# A nanobody against a Clostridium AcrR-family regulator

The target is an AcrR-family DNA-binding transcriptional regulator from Clostridium.

Target sequence: MQENTNNKRKLRIIDAAIKVFTTKSFEEVTMREIAATAGLTTGAIYYHYKSKDELLYDLINHSIHFIYKISEKNGSNLKDKDVLLSEVKNEVHMRLSKKDEQKLHLLLISYLISKNGELKEKYKSDYDNIINKVANMYLYTFGVENEKLKKSLASIFVAALDGMAIQYSLGILPEGQEDFIKTFNDFFAESIPLFLEKHLE

Starting nanobody, numbered sequentially rather than by an antibody scheme: QVQLQESGGGLVQAGGSLRLSCAASGSVIPDAILGWYRQAPGKQREFVAISLLRKNKAAGSVKGRFTISRDNAKNTVYLQMNSLEPEDTAVYYCNVWVGIKSYWGQGTQVTVSA

Every structure and binding outcome described here is a computational prediction, not a measurement.

## Where CDR2 and CDR3 meet the target

The first variant combines R54Y, A59S and I100K, which together are predicted to help binding. In CDR2, Tyr54 keeps the backbone hydrogen bond that arginine makes to target Glu197 and adds packing against it. Ser59 supplies a hydroxyl that bonds to target Glu145, which alanine only grazes. In CDR3, Lys100 replaces a loosely contacting isoleucine and forms salt bridges with target Asp186 and Glu190. All three suit these acidic surroundings, so the credit cannot be divided. This variant becomes the current lead.

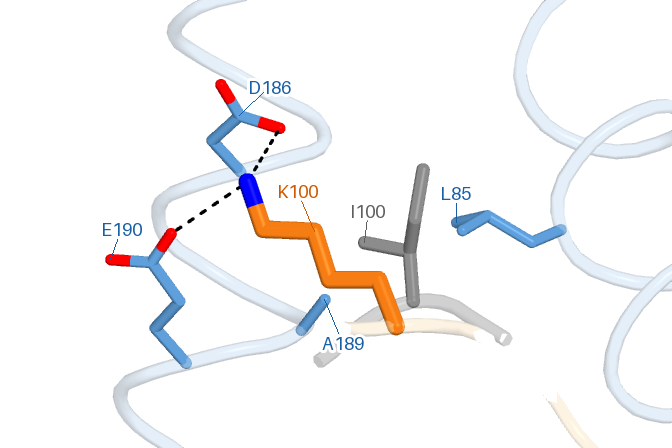
I100K beside target Leu85, Asp186, Ala189 and Glu190, with the old side chain gray, the new one orange and target residues blue. In every panel, a dashed line is a polar contact in that particular model; the text follows the consensus of the predictions, so the two can differ.

In the L52D, L53F, W97Y, K100Q variant, the modelled interaction is greatly weakened, and no reliable binding position emerges. Leu52 in the lead rests on target Leu196 and Glu197, so aspartate would put negative charge beside both a hydrocarbon and another acid. Glutamine also cannot reproduce the binder's Lys100 salt bridges. Either could contribute, and the lead stays unchanged.

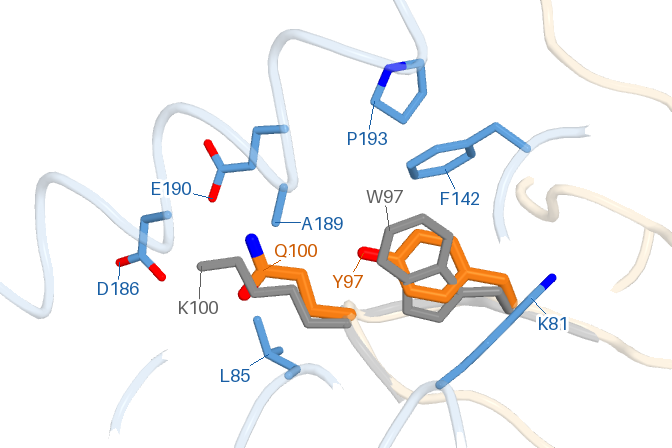
K100Q and W97Y, laid onto the lead's pose near target Lys81, Asp186 and Glu190.

With I33S, I50T, K100R and S102N, predicted binding worsens sharply, and the complex is too uncertain to interpret. The lead's Ile33 and Ile50 cover target Pro193 and Phe142, respectively. Smaller, polar side chains would plausibly cover this nonpolar surface poorly, even though arginine preserves the charge at binder position 100. The set is dropped.

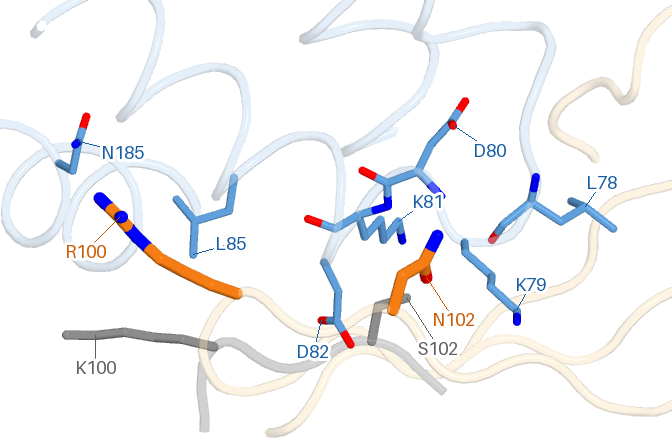
K100R and S102N, laid onto the lead's pose near target Asp80, Lys81, Asp82 and Leu85.

As for I33V, L53R, V98I and S102D, the binder is expected to bind better. The clearest change is at binder position 102, where serine packs against target Lys81 and bonds to Asp82 through its backbone. Aspartate retains these contacts, adds a salt bridge to target Lys81 and accepts hydrogen bonds from the backbone of Lys81 and Asp82. These may outweigh repulsion from the target's nearby Asp80 and Asp82.

The binder's Val33 and Arg53 keep their predecessors' contacts, while Ile98 makes no lasting contact. Its Lys100 trades target Glu190 for packing on Leu85 and Ala189, and its Trp97 also reaches Ala189. All four substitutions enter the current lead.

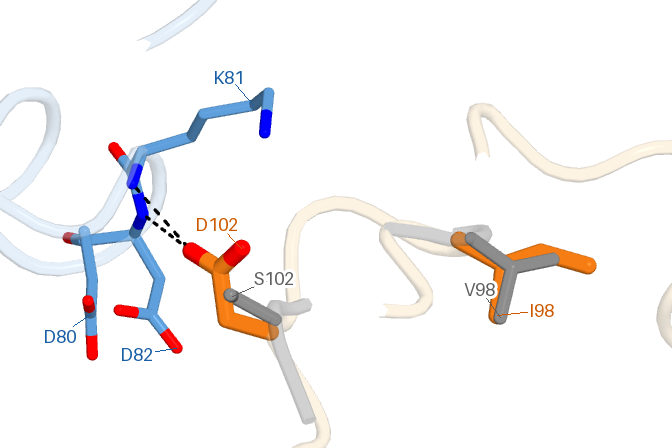
S102D and V98I, with target Asp80, Lys81 and Asp82.

## The surfaces around target Glu197 and Lys81

The Y54H, K55D, S59G, D102G variant is, by prediction, a much worse binder, with no dependable placement on the target. Lys55 in the lead lies against target Glu197 and Leu200, where aspartate could be repelled by the glutamate. The glycines remove the side chains that bond to target Glu145 and Lys81. With several plausible liabilities, the variant is set aside.

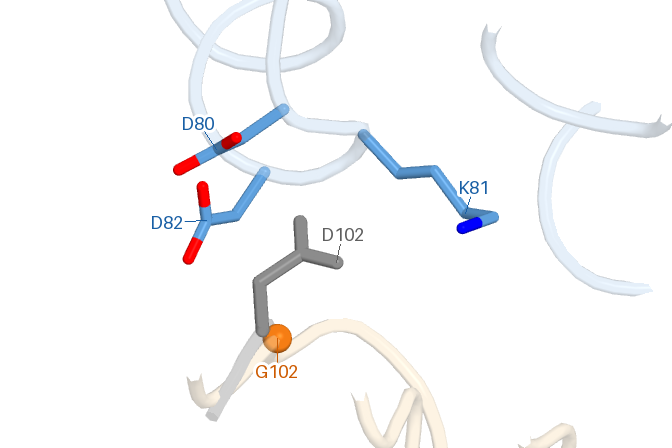
D102G, laid onto the lead's pose beside target Asp80, Lys81 and Asp82.

Together, R53L, Y54Q and K55R are predicted to hurt binding severely, leaving the binder's position unresolved. In the lead, all three residues bond to target Glu197 through their backbone, which the replacements could in principle still do. Leucine has also served at binder position 53 before. Suspicion therefore falls on altered packing or loop shape at binder positions 54 and 55, and the lead is retained.

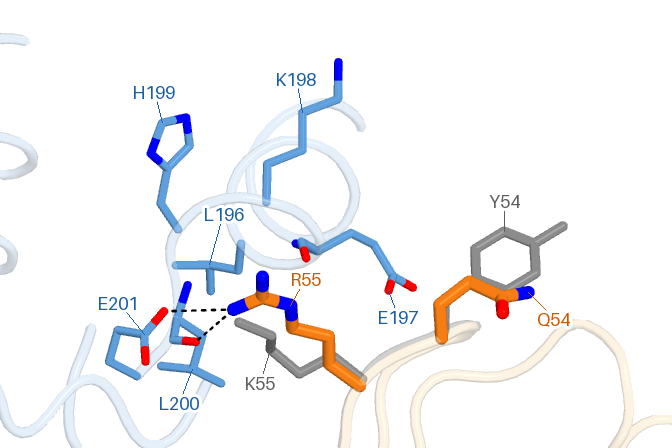
K55R and Y54Q beside the target stretch from Leu196 to Glu201.

In the V33Y, W97Q, K100Y, K101R variant, the computed interaction is much weaker, and no convincing complex forms. The lead's Trp97 spans target Lys81, Phe142, Ala189 and Pro193, a broad surface that glutamine is unlikely to cover. Tyrosine at binder position 100 gives up the charge that pairs with target Asp186, and at position 33 it may crowd target Pro193. None is kept.

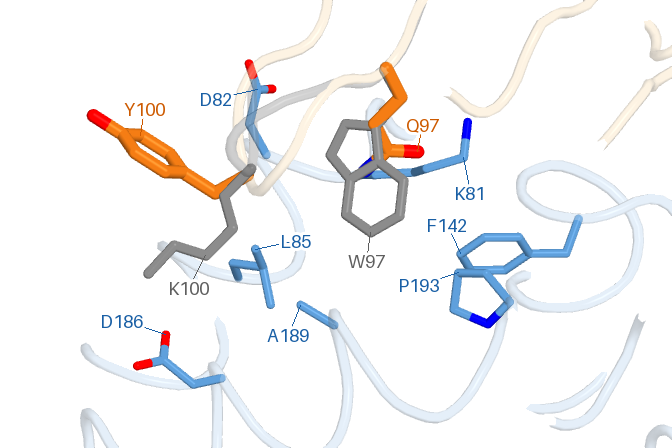
K100Y and W97Q, laid onto the lead's pose near target Lys81, Phe142, Asp186 and Ala189.

For V33I, L52H and N95I, predicted binding falls steeply, without a trustworthy pose. Isoleucine has already been accommodated at binder position 33, making the other changes likelier causes. Histidine puts a polar ring where leucine meets target Leu196, and Ile95 cannot make asparagine's hydrogen bond to target Lys81. The lead stands.

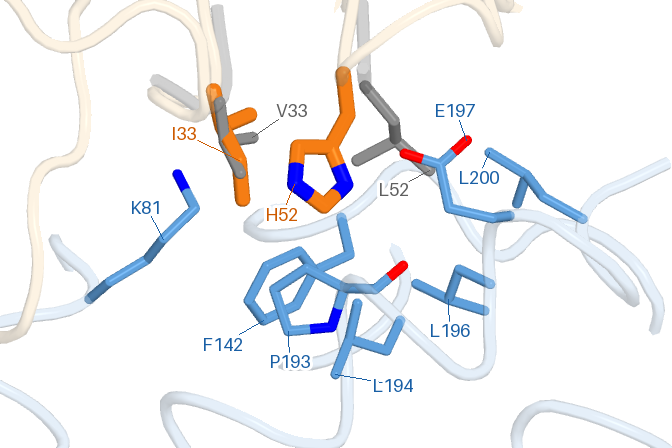
L52H and V33I, laid onto the lead's pose near target Phe142, Pro193, Leu196 and Glu197.

## CDR1 and the neighboring loops

With V28T, P30S and G99N, the binder ends up binding better in the prediction. None of these positions touches the target consistently, before or after substitution, although the binder's Val33 now packs against target Phe142 as well as Pro193. Exchanging a proline and a glycine could alter how the loops settle, but direct contacts do not explain the gain. This variant becomes the current lead.

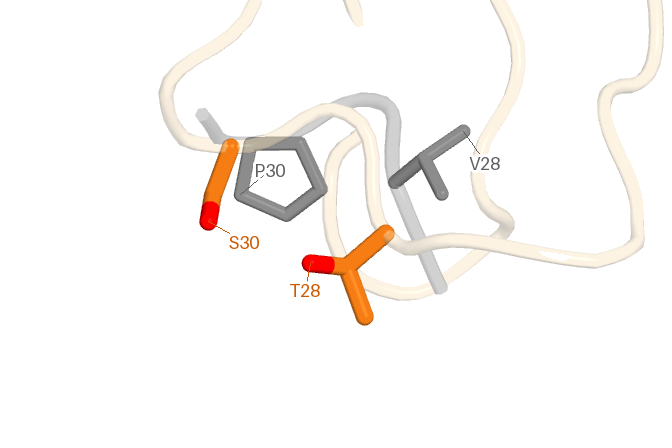
V28T and P30S, with no target residue close enough to be drawn.

The V33I, R53L, Y54R, S59A variant, which restores four starting residues, is predicted to be a worse binder. Ile33 and Leu53 preserve the lead's contacts. However, Arg54 loses tyrosine's packing on target Glu197, and Ala59 loses the hydrogen bond to target Glu145. The binder's Asn95 also releases target Lys81, while contact with target Tyr140 passes from framework Tyr37 to Phe47. These losses suggest that Tyr54 and Ser59 are useful, without separating their effects, and the lead keeps both.

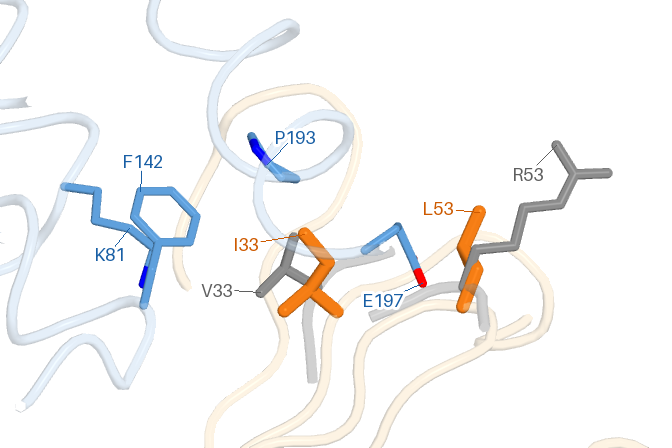
V33I and R53L, with target Lys81, Phe142, Pro193 and Glu197.

The combination V33G, R53K and K55Y is predicted to hurt binding greatly, and the nanobody docks differently. Gly33 has no side chain to cover target Phe142 and Pro193. Lys53 and Tyr55 leave target Glu197, with the former meeting target Asn90 and Met94 and the latter Lys89, Asn90 and Asn185. The new contacts apparently fail to compensate for those lost, so the variant is discarded.

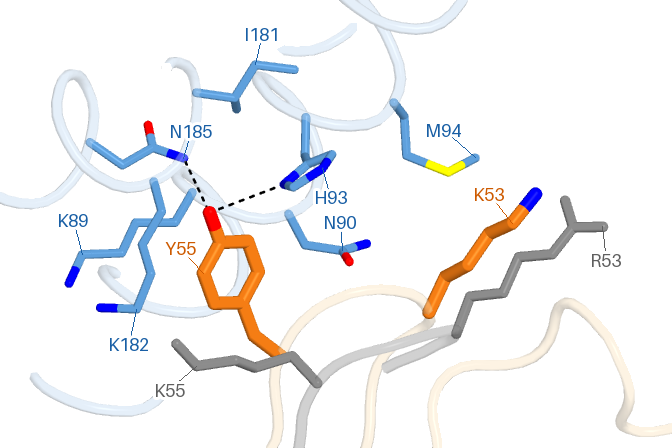
K55Y and R53K near target Lys89, Asn90, Met94 and Asn185, with the lead laid onto the new pose.

## CDR3 and the adjoining CDR2 contacts

In the N95W, W97L, K101N variant, the modelled interaction is greatly weakened, and its geometry is uncertain. A bulky ring replaces the small amide that bonds to target Lys81, while leucine offers less surface than Trp97 to target Phe142 and Ala189. The binder's Lys101 only brushes target Asp82, so its replacement seems a less likely cause. The lead is unchanged.

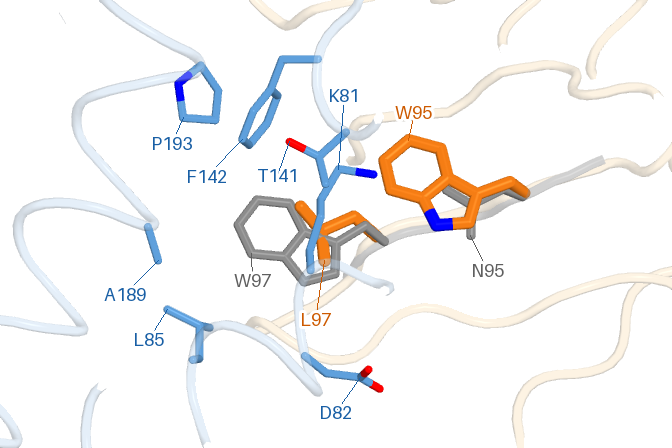
W97L and N95W, laid onto the lead's pose near target Lys81, Phe142 and Ala189.

With S59A, I98V and D102S, predicted binding worsens markedly, although the complex remains interpretable. Ser102 still packs against target Lys81 and bonds to Asp82, but lacks aspartate's salt bridge and its bonds to the target backbone. Ala59 again gives up the bond to target Glu145, and framework Trp104 loses target Asp80. The earlier variant containing S59A suffers less, which hints that Asp102 matters, although the accompanying substitutions differ. The reversions are not adopted.

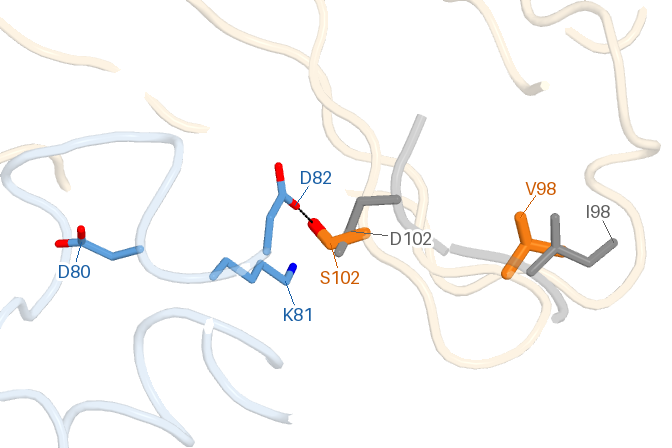
D102S and I98V, with target Asp80, Lys81 and Asp82.

As for Y54A, K57L and D102G, the binder is expected to bind far worse, and it cannot be placed reliably. The lead's Lys57 lies along target Gly143, Leu200 and Glu201 and pairs with Glu145. Leucine could supply packing but no charge. The other substitutions remove the side chains contacting target Glu197 and Lys81, so both CDR2 and CDR3 probably lose support. The lead remains.

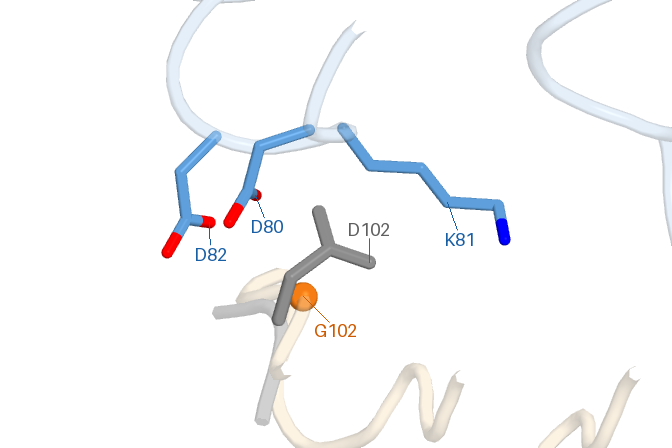
D102G beside target Asp80, Lys81 and Asp82.

The Y54L, W97R, D102N variant is likewise a much poorer binder by prediction, with no well-defined pose. Asparagine resembles aspartate in shape but cannot form its salt bridge to target Lys81. Arg97 would bring positive charge toward that same lysine in place of an aromatic surface, and Leu54 removes the ring resting on target Glu197. These are not carried forward.

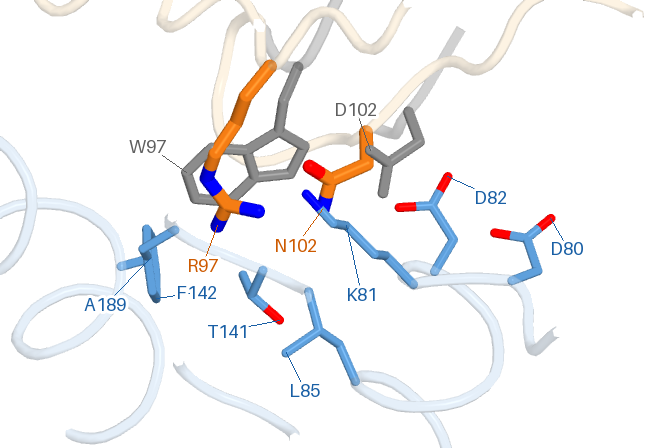
D102N and W97R near target Asp80, Lys81, Asp82 and Phe142.

The substitutions K55G, K57F, N95Q and D102R are predicted to hurt binding badly, yielding no credible arrangement. The first two remove the lysines lying along target Leu200, including the partner of target Glu145. Gln95 lengthens a side chain that already reaches target Lys81. Arg102 might suit the target's Asp80 and Asp82, but would face Lys81 with like charge. The lead is kept.

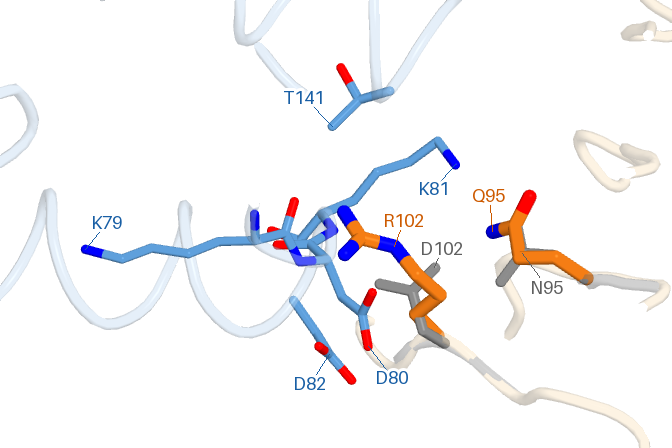
D102R and N95Q, laid onto the lead's pose near target Asp80, Lys81, Asp82 and Thr141.

In the L52M, W97Q, K101Y variant, the computed interaction is far weaker, and docking is inconclusive. Methionine preserves the nonpolar character of Leu52, which contacts target Pro193, Leu196 and Glu197, and binder position 101 is peripheral. Losing tryptophan's packing on target Lys81, Phe142 and Ala189 is thus the likeliest explanation, though it is not isolated. The variant is set aside.

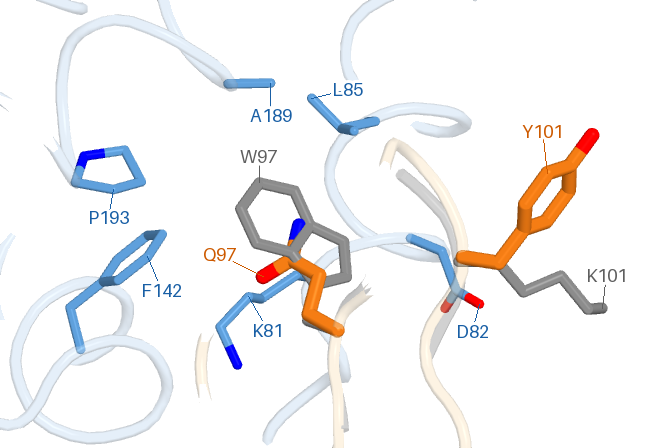
W97Q and K101Y, laid onto the lead's pose near target Lys81, Asp82, Phe142 and Ala189.

For K55H, A58K, S59A and W97Y, predicted binding declines sharply, with no reliable complex. Lys58 could in principle approach target Glu145, which alanine scarcely contacts, but Ala59 removes an existing bond to it. His55 shortens the side chain lying on target Glu197 and Leu200, and Tyr97 offers a smaller ring than tryptophan. Aromatic character alone may be insufficient there. The lead stays in place.

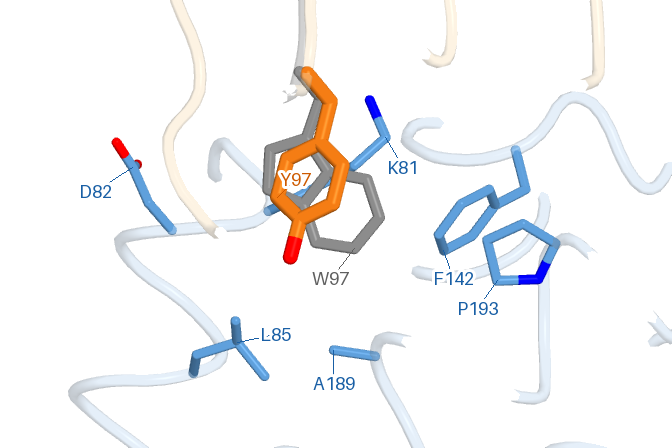
W97Y, laid onto the lead's pose near target Lys81, Phe142, Ala189 and Pro193.

## The complete interface

The best design is the lead that follows V28T, P30S and G99N. It also carries I33V, L53R, R54Y, A59S, V98I, I100K and S102D. It is predicted to bind far better than the starting nanobody, with a confidently modelled interface.

Final sequence: QVQLQESGGGLVQAGGSLRLSCAASGSTISDAVLGWYRQAPGKQREFVAISLRYKNKASGSVKGRFTISRDNAKNTVYLQMNSLEPEDTAVYYCNVWINKKDYWGQGTQVTVSA

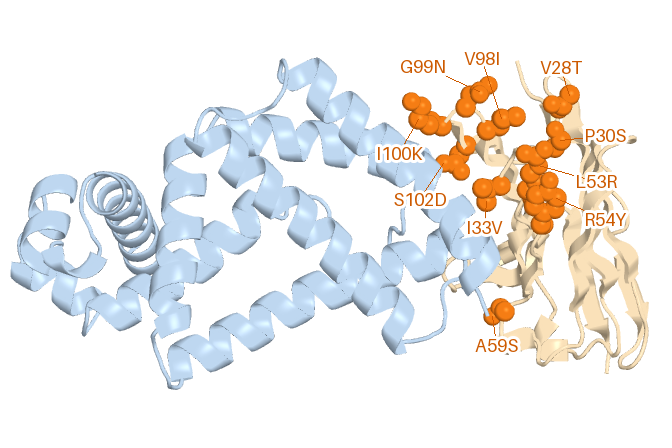
The whole final complex, with the target pale blue, the binder pale orange and side chains that differ from the start shown as orange spheres.

## What the target wants from a binder

The predictions favor nonpolar cover for target Phe142, Ala189, Pro193 and Leu196, supplied by binder Val33, Ile50, Leu52 and Trp97. Every variant replacing Trp97 is predicted to bind far worse, although each carries other changes too.

Around this patch, they favor matched polar partners. Binder Asn95 and Asp102 engage target Lys81, Lys100 pairs with target Asp186, and Lys57 and Ser59 hold target Glu145. The backbone of binder residues 53 to 55 bonds to target Glu197, with Tyr54 and Lys55 adding packing. Framework Tyr37, Gln44, Phe47, Gly60 and Trp104 also make contacts, but their alternatives are untested.

The predictions argue against polar or much smaller residues on the nonpolar patch, acids near target Glu197, positive charge facing target Lys81, and removal of the lead's salt bridges. Because all substitutions come in groups, these preferences are inferences rather than demonstrated effects of single residues.